Student: The target is a NIPSNAP domain-containing protein from Chloroflexota: MDQMRSYTINKGMMDSWIKLFESGIKPAHEAVGMPVVATWVNADHNQFIWVRRFPDGADVPAKESEFRESEGFKSLGTQPGDHIAKMDVQNLEQGKLAA

The starting antibody Fv is: VH: EVQLQQSGPELVQPGASVKISCKTSGYTFTSQAVHWVKQSHGKSLEWIGGILARSDKTSYKQSFKDKATLTVDKSSSTAYMELNSLTSEDSAVYYCATIGLRYWGQGTLVTVSA VL: DILLTQSPAILSVSPGERVSFSCRASQSVIDELHWFQQRINGSPRLLIEYITNSASGIPSRFSGSGSGTDFTLTINSVESEDIADYYCQQDYGEGRTFGSGTKLEIK

Folding the sequences together gives this model.
């Protein structure tokens, strides 16, 4: 199962956010087996859109809890929240594309 | 199914200690924290602290740092909370919870008699 | 500490009515706002996590909304089994805090 996350980033903070994401958020996800699959920034440069992957058969709430309680994530303190004005989260199932 | 089974009610004297158990099943114990929550009669819920079952790492609300001690036994998938130096203000129902606060035990009533 | 203020303390409604519970945080909790139900003599039960996401097995009449500091739990059509206390809870900052609760009465 993949989870798409769309963040509205506070004005002037996108470059700082990307640095935090690459140095902290992404490695913290990898440490608990929730790799970051893809990232995008929108044309207006105020939304960061990304996808993280849960292991096959994972209990998603349990895995989210494990991540949030992990040393890698907790070491970031309030830094992630300080950048984010708004979040939108969608859980995704694999699409079935026939044609 | 995730289940948390707590030890039974305790009637204790002021100044004593009590140790509450929380036996868990239905999930990977060492992947999660166990949290403890106090509820005094007719009052809201108050988070006491949590313990990471894998590492034994604890965190406590400041007001409970000298009151509560959290431990785990990995071999039995059981979490414990010890409350020391009990006063009437410690009389409450105490809950354990896990996978964040998604699953809760049935509560343990602690009554500190005068 | 992040203070969660719930209002009103008591809501009294008839079966079938729509009811809304208010929770205000003393500072932004981003999406780390959750709602619990506690029936008399029962343990807390997670209803809504991350503002809007229904927990497993929760009836569709429960929904959550809000952002930042202002959050709402809504029961679209109240049933008699919904008699309970309702709490908001945050875990954005250090530790976890609960609101003071809102008691739902029916009739």
């Amino acid at each position: 199962m993949d989870q798409m996350r769309s963040y509205t980033i506070n004005k002037g903070m996108m470059d700082s956010w990307i640095k935090l994401f690459e140095s902290g958020i992404k490695p913290a996800h990898e440490a608990v087996g929730m790799p970051v699959v893809a990232t995008w920034v929108n044309a207006d440069h105020n939304q960061f859109i990304w996808v993280r992957r849960f292991p096959d058969g994972a209990d998603v709430p349990a895995k989210e809890s494990e991540f949030r309680e992990s040393e890698g994530f907790k070491s970031l303190g309030t830094q992630p929240g300080d950048h984010i004005a708004k979040m939108d989260v969608q859980n995704l199932e694999q699409g079935k594309l026939a044609a | 199914e995730v289940q948390l089974q707590q030890s039974g009610p305790e009637l204790v004297q002021p100044g004593a200690s009590v140790k509450i158990s929380c036996k868990t099943s239905g999930y990977t114990f060492t992947s999660q924290a166990v949290h403890w929550v106090k509820q005094s009669h007719g009052k809201s819920l108050e988070w006491i602290g949590g313990i990471l079952a894998r590492s034994d790492k604890t965190s406590y609300k400041q007001s409970f740092k000298d009151k509560a001690t959290l431990t785990v036994d990995k071999s039995s998938s059981t979490a414990y909370m010890e409350l020391n130096s009990l006063t009437s203000e410690d009389s409450a129902v105490y809950y354990c919870a896990t996978i964040g606060l998604r699953y809760w035990g049935q509560g343990t009533l602690v009554t500190v008699s005068a | 500490d992040i203070l969660l203020t719930q209002s009103p303390a008591i809501l009294s409604v008839s079966p079938g009515e729509r009811v809304s519970f208010s929770c205000r945080a003393s500072q932004s909790v981003i999406d780390e706002l959750h709602w619990f139900q506690q029936r008399i003599n029962g343990s807390p039960r997670l209803l809504i996590e991350y503002i809007t996401n229904s927990a497993s097995g929760i009836p569709s009449r429960f929904s959550g909304s809000g952002s930042g500091t202002d959050f709402t739990l809504t029961i679209n059509s109240v049933e008699s089994e919904d008699i309970a206390d309702y709490y908001c809870q945050q875990d954005y900052g250090e530790g976890r805090t609960f609101g003071s609760g809102t008691k739902l009465e029916i009739k």

Where do they meet?

Tutor: Mostly on the target's helical surface between P61 and D82, with loop residues G77 and I84 and strand residue M87. H: and L: mark the antibody's heavy and light chains, each numbered sequentially; unprefixed residues are the target's. All structures and binding effects here are computed, so none is an experimental finding.

Student: What do H:K57H and L:R96H do together?

Tutor: They are predicted to impair binding. L:R96 in CDR-L3 forms a salt bridge with E69, which histidine only grazes. Position H:57 in CDR-H2 brushes E71 either way. Despite new hydrogen bonds from H:R102 and L:Y92, the lost bridge may be costly, though the pair shares responsibility.

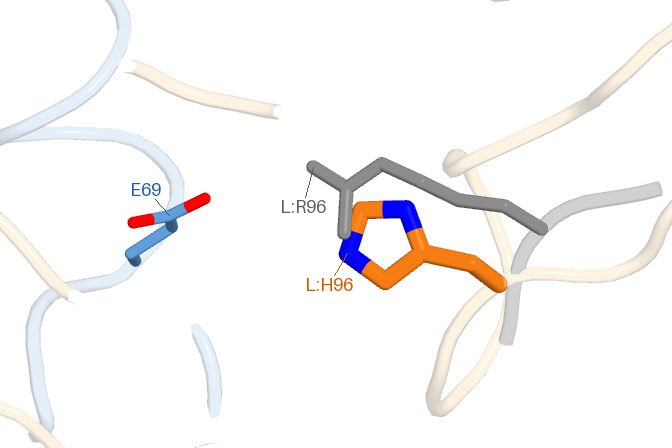
L:R96H near E69, with the old side chain gray, the new one orange and target residues blue. In every panel, a dashed line is a polar contact in that particular model; only those that persist from model to model count as bonds in the text.

Student: How about H:L52Y with H:R54Y?

Tutor: This variant is predicted to destabilize the complex greatly. In the parent sequence, these CDR-H2 residues pack against E69 and skim E66, respectively. The tyrosines may be too bulky, but no reliable pose emerges to show it.

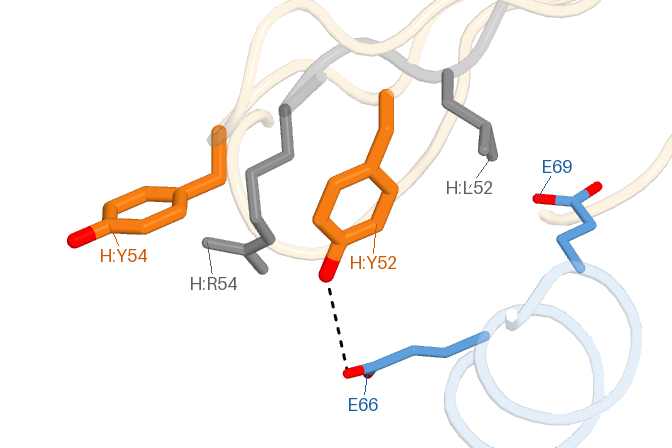
H:L52Y and H:R54Y with E66 and E69.

Student: And H:Q32G?

Tutor: It is predicted to impair binding severely. This CDR-H1 glutamine hydrogen-bonds to S65 and the backbone of A62. Glycine has no side chain to do so, and the variant's placement is uncertain.

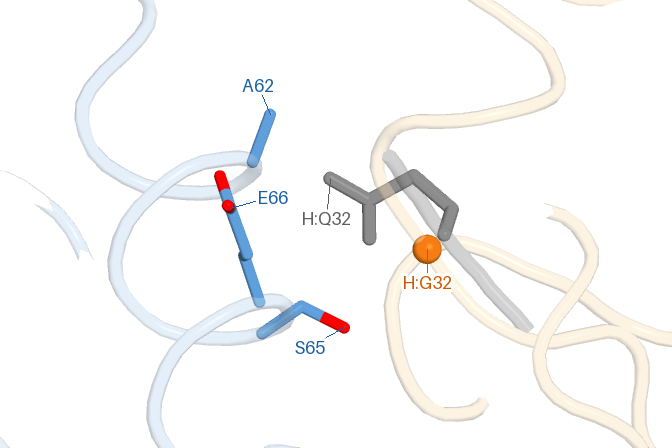
H:Q32G beside A62, S65 and E66.

Student: What happens with H:R102V?

Tutor: The substitution is predicted to destabilize the complex. From CDR-H3, arginine lies against P61 and hydrogen-bonds to its backbone. Valine probably lacks the reach and polarity, although its pose is too uncertain to tell.

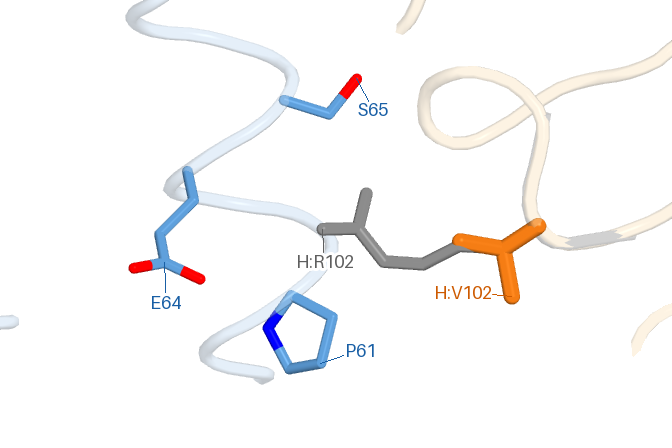
H:R102V near P61, E64 and S65.

Student: What about L:D31G?

Tutor: It is predicted to impair binding. This CDR-L1 aspartate rests against M87, which glycine hardly reaches. L:I30 gains packing on I84 and L:Y92 a hydrogen bond to the G81 backbone, apparently without compensating.

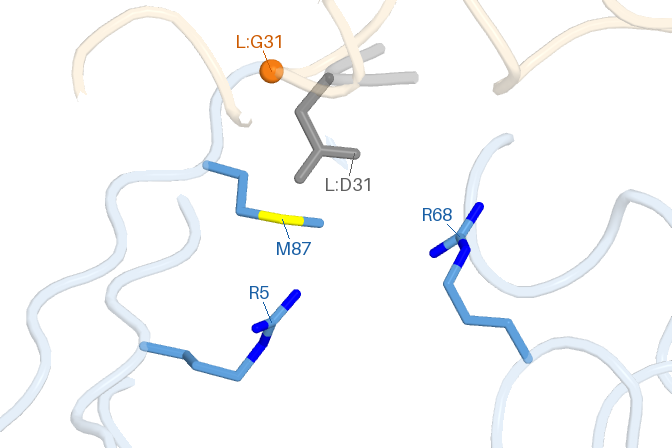
L:D31G with R5, R68 and M87.

Student: How do L:Y50R and L:D91S fare?

Tutor: Together they are predicted to stabilize the complex, and both enter the parent sequence. In CDR-L2, a tyrosine that only grazes R68 becomes an arginine bridging to E64, albeit near R68's like charge. Neither residue at L:91 in CDR-L3 holds a steady contact here. The salt bridge is a plausible cause, but it is not tested alone.

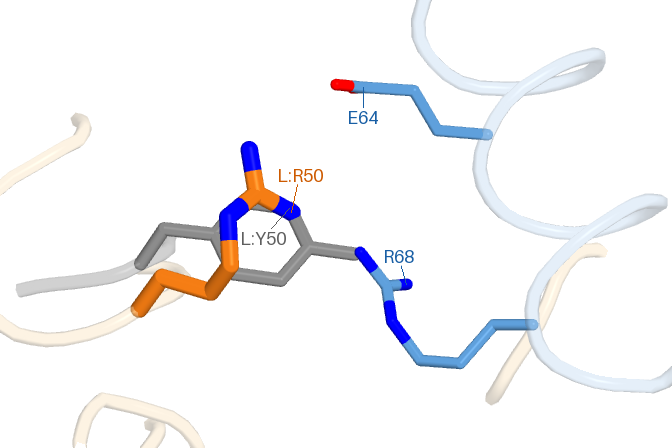
L:Y50R between E64 and R68.

Student: And H:L52V?

Tutor: Valine is predicted to improve binding and is carried forward. Leucine packs against E69, whereas valine just brushes E69 and K74, and H:A33 gains packing on E69. Perhaps the smaller side chain lets its neighbors settle closer.

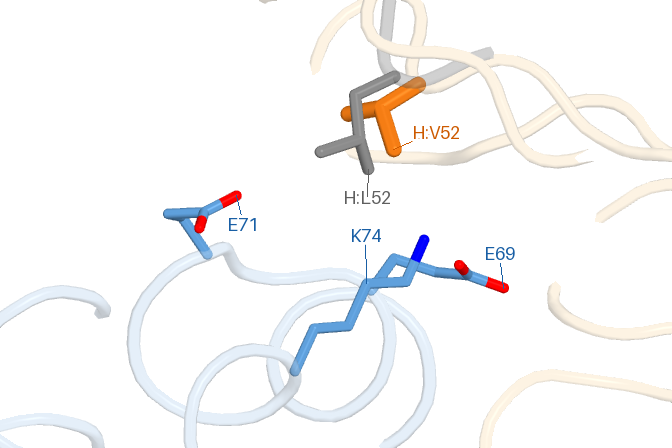
H:L52V near E69, E71 and K74.

Student: What does L:E94N do?

Tutor: It is predicted to stabilize the complex, so it joins the parent sequence. The CDR-L3 glutamate has no lasting contact, while asparagine packs against K74 and hydrogen-bonds to its backbone. An amide can donate a hydrogen bond, which a charged carboxylate cannot. L:Y92 also gains a bond to the G81 backbone.

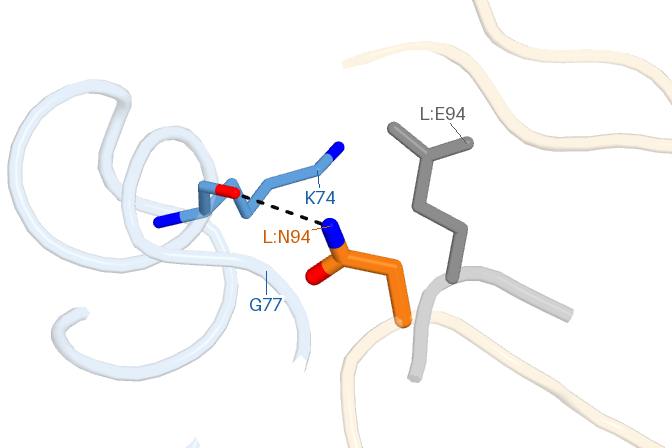
L:E94N beside K74 and G77.

Student: How about H:S31K?

Tutor: Predicted binding is essentially unchanged, and serine stays. Both residues rest against E66 from CDR-H1, and lysine forms no salt bridge despite the opposite charge.

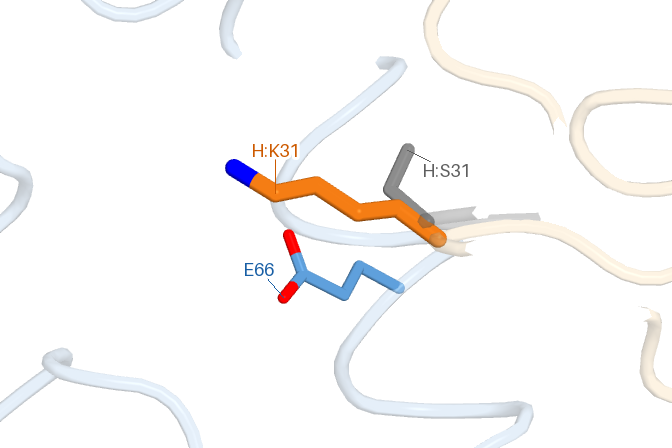
H:S31K next to E66.

Student: And L:T52S?

Tutor: This is predicted to leave the complex about as stable, so threonine remains. Neither side chain at this CDR-L2 position engages the target consistently.

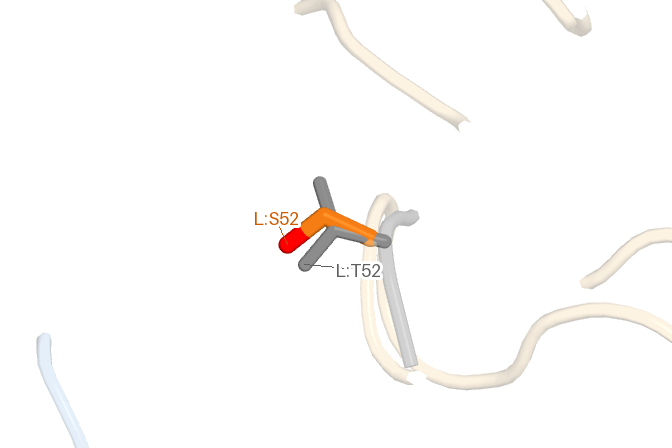
L:T52S, with no target residue close enough to draw.

Student: What happens with L:N94D?

Tutor: Aspartate is predicted to impair binding. The packing and hydrogen bond with K74 disappear, L:Y92 trades its backbone bond with G81 for one with T78, and L:I30 gains packing on G81. Both acids fail to engage K74, suggesting that the neutral amide is what suits this spot.

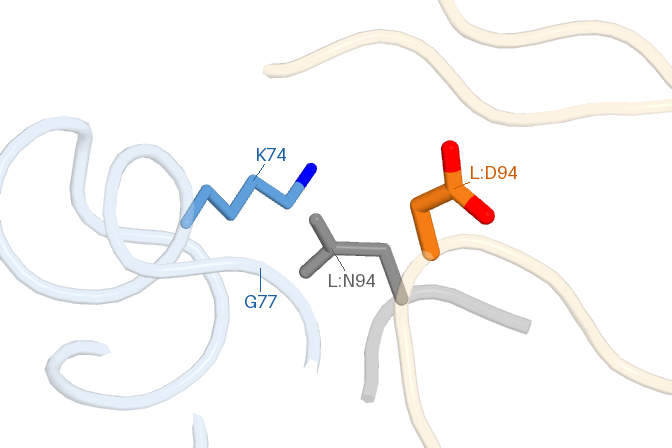
L:N94D near K74 and G77.

Student: What about H:R102E with L:Y92K?

Tutor: The pair is predicted to destabilize the complex strongly. Glutamate loses arginine's packing on P61. In CDR-L3, L:Y92 packs on T78 and G81 and hydrogen-bonds to the G81 backbone and to both backbone and side chain of D82. Lysine retains only the G81 packing and adds a salt bridge with D82, while L:R96 ends up near the like-charged R68. Either substitution could be responsible.

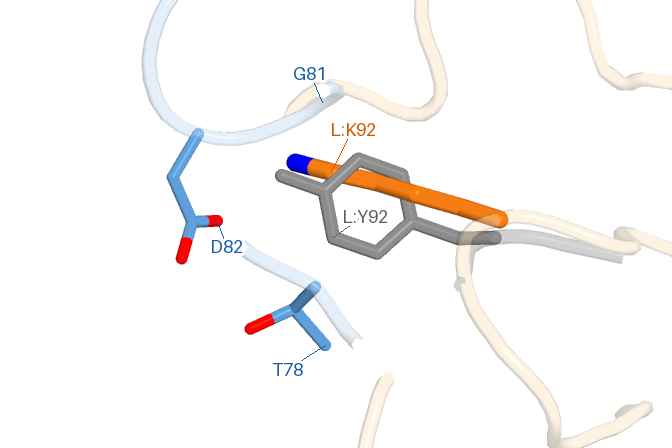
L:Y92K with T78, G81 and D82.

Student: And H:K57H alone?

Tutor: It is predicted to impair binding. In the current parent sequence, lysine packs against E71 and forms a salt bridge with it. Histidine, shorter and mostly neutral, merely skims E71 and K74, which likely explains the loss.

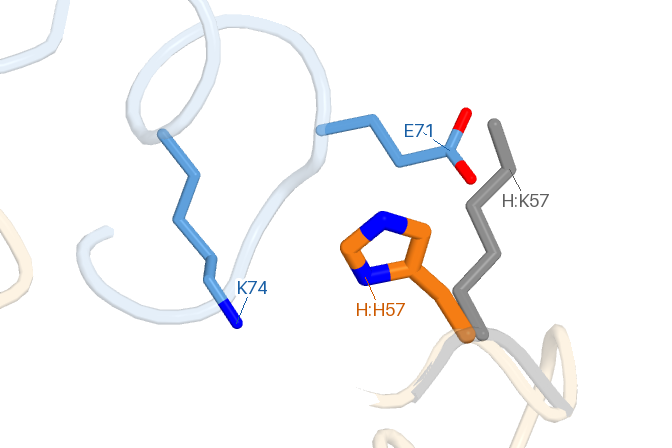
H:K57H near E71 and K74.

Student: How does H:Q32I fare?

Tutor: It is predicted to destabilize the complex sharply. Isoleucine packs on A62 but loses glutamine's hydrogen bonds to A62 and S65, and new contacts from H:I99 and L:Y92 do not offset that. Taken with glycine, this suggests that the position needs hydrogen bonding as well as bulk.

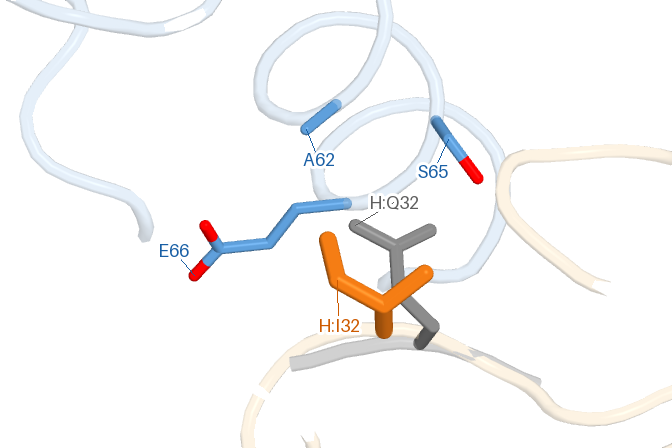
H:Q32I beside A62, S65 and E66.

Student: What about L:D31L?

Tutor: Leucine is predicted to impair binding greatly. It might seem a natural partner for M87, yet the antibody adopts a different pose and leucine finds no steady contact. Both replacements lose aspartate's packing on M87, but the contacts do not explain why an acid is preferred.

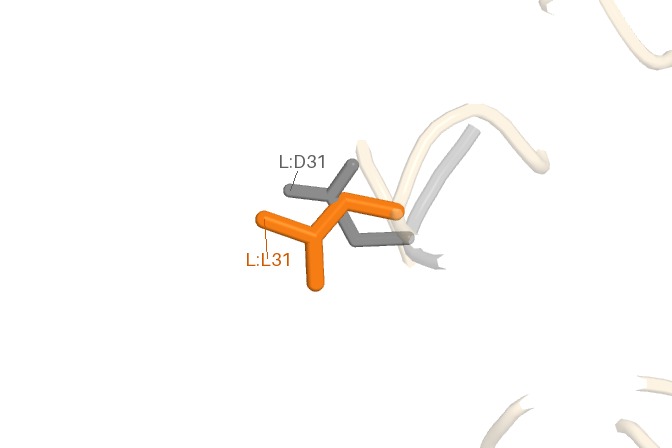
L:D31L, with the old binder laid onto the new pose and no target residue close enough to draw.

Student: And H:S59I with H:R102F?

Tutor: Together they are predicted to destabilize the complex markedly. The pose changes: phenylalanine lies against E69, whereas arginine lies against P61, and isoleucine in CDR-H2 loses serine's faint contact with K74. Their separate effects are unknown.

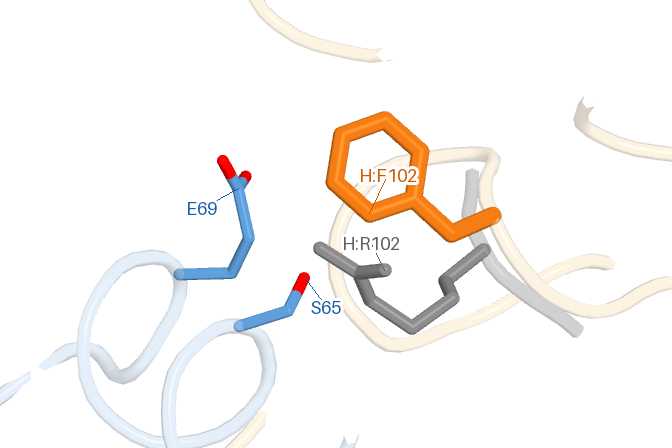
H:R102F with S65 and E69, the old binder laid onto the new pose.

Student: What do H:G100Y and L:E32Y do?

Tutor: They are predicted to impair binding severely. The backbone of H:G100 in CDR-H3 hydrogen-bonds to S65, and L:E32 in CDR-L1 forms a salt bridge with R68. One tyrosine may crowd the helix and the other removes a charge, but without a dependable pose both explanations are tentative.

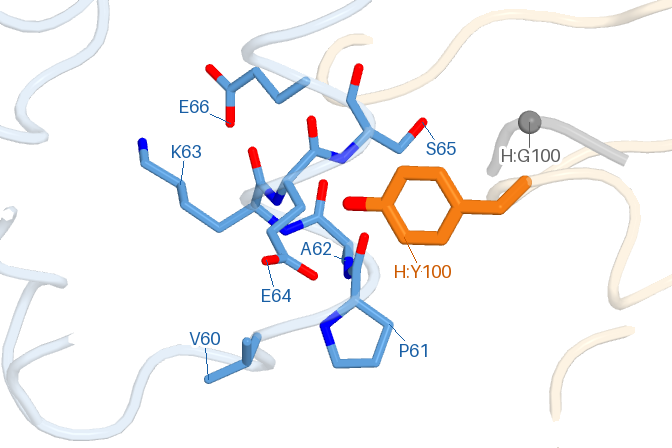
H:G100Y near P61, A62, E64 and S65, the variant laid onto the earlier design's pose.

Student: Which design comes out best?

Tutor: The one carrying H:L52V, L:Y50R, L:D91S and L:E94N. It is predicted to improve binding greatly over the start, and its interface is modelled with confidence.

Its sequence is: VH: EVQLQQSGPELVQPGASVKISCKTSGYTFTSQAVHWVKQSHGKSLEWIGGIVARSDKTSYKQSFKDKATLTVDKSSSTAYMELNSLTSEDSAVYYCATIGLRYWGQGTLVTVSA VL: DILLTQSPAILSVSPGERVSFSCRASQSVIDELHWFQQRINGSPRLLIERITNSASGIPSRFSGSGSGTDFTLTINSVESEDIADYYCQQSYGNGRTFGSGTKLEIK

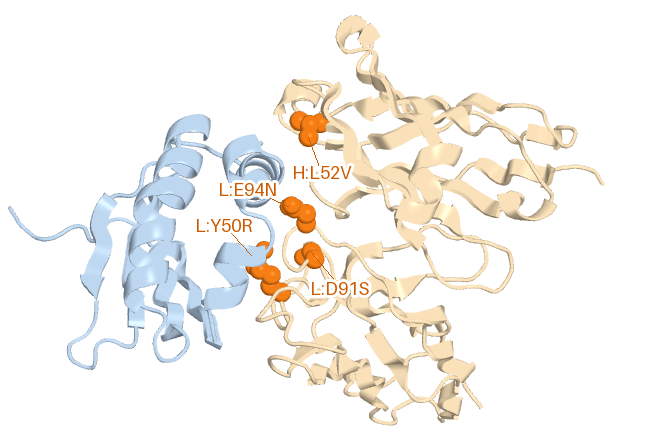
The whole final complex, with the target pale blue, the binder pale orange and side chains that differ from the start as orange spheres.

Student: So what does this target want from a binder?

Tutor: The predictions favor well-placed hydrogen bonds: glutamine at H:32 for A62 and S65, and asparagine at L:94 for the K74 backbone. They also favor lysine at H:57 opposite E71, arginine at H:102 against P61, aspartate at L:31 against M87, and the compact valine at H:52.

The best design also pairs L:R50 with E64, L:R96 with E69 and L:E32 with R68, fits L:Y92 against T78, G81 and D82, and bonds the H:G100 backbone to S65 and the L:S91 backbone to R68. These positions change only in paired substitutions, so their individual weight is less certain. H:H35 hydrogen-bonds to E69 but is never varied.

The predictions disfavor acids at L:94, glycine or hydrophobic replacements at H:32 and L:31, and shortening H:K57 or H:R102. Added aromatic bulk in CDR-H2 or CDR-H3 also fares poorly in the pairs tried. Opposite charge alone seems insufficient: the favored side chains have the length and chemistry to engage a specific partner.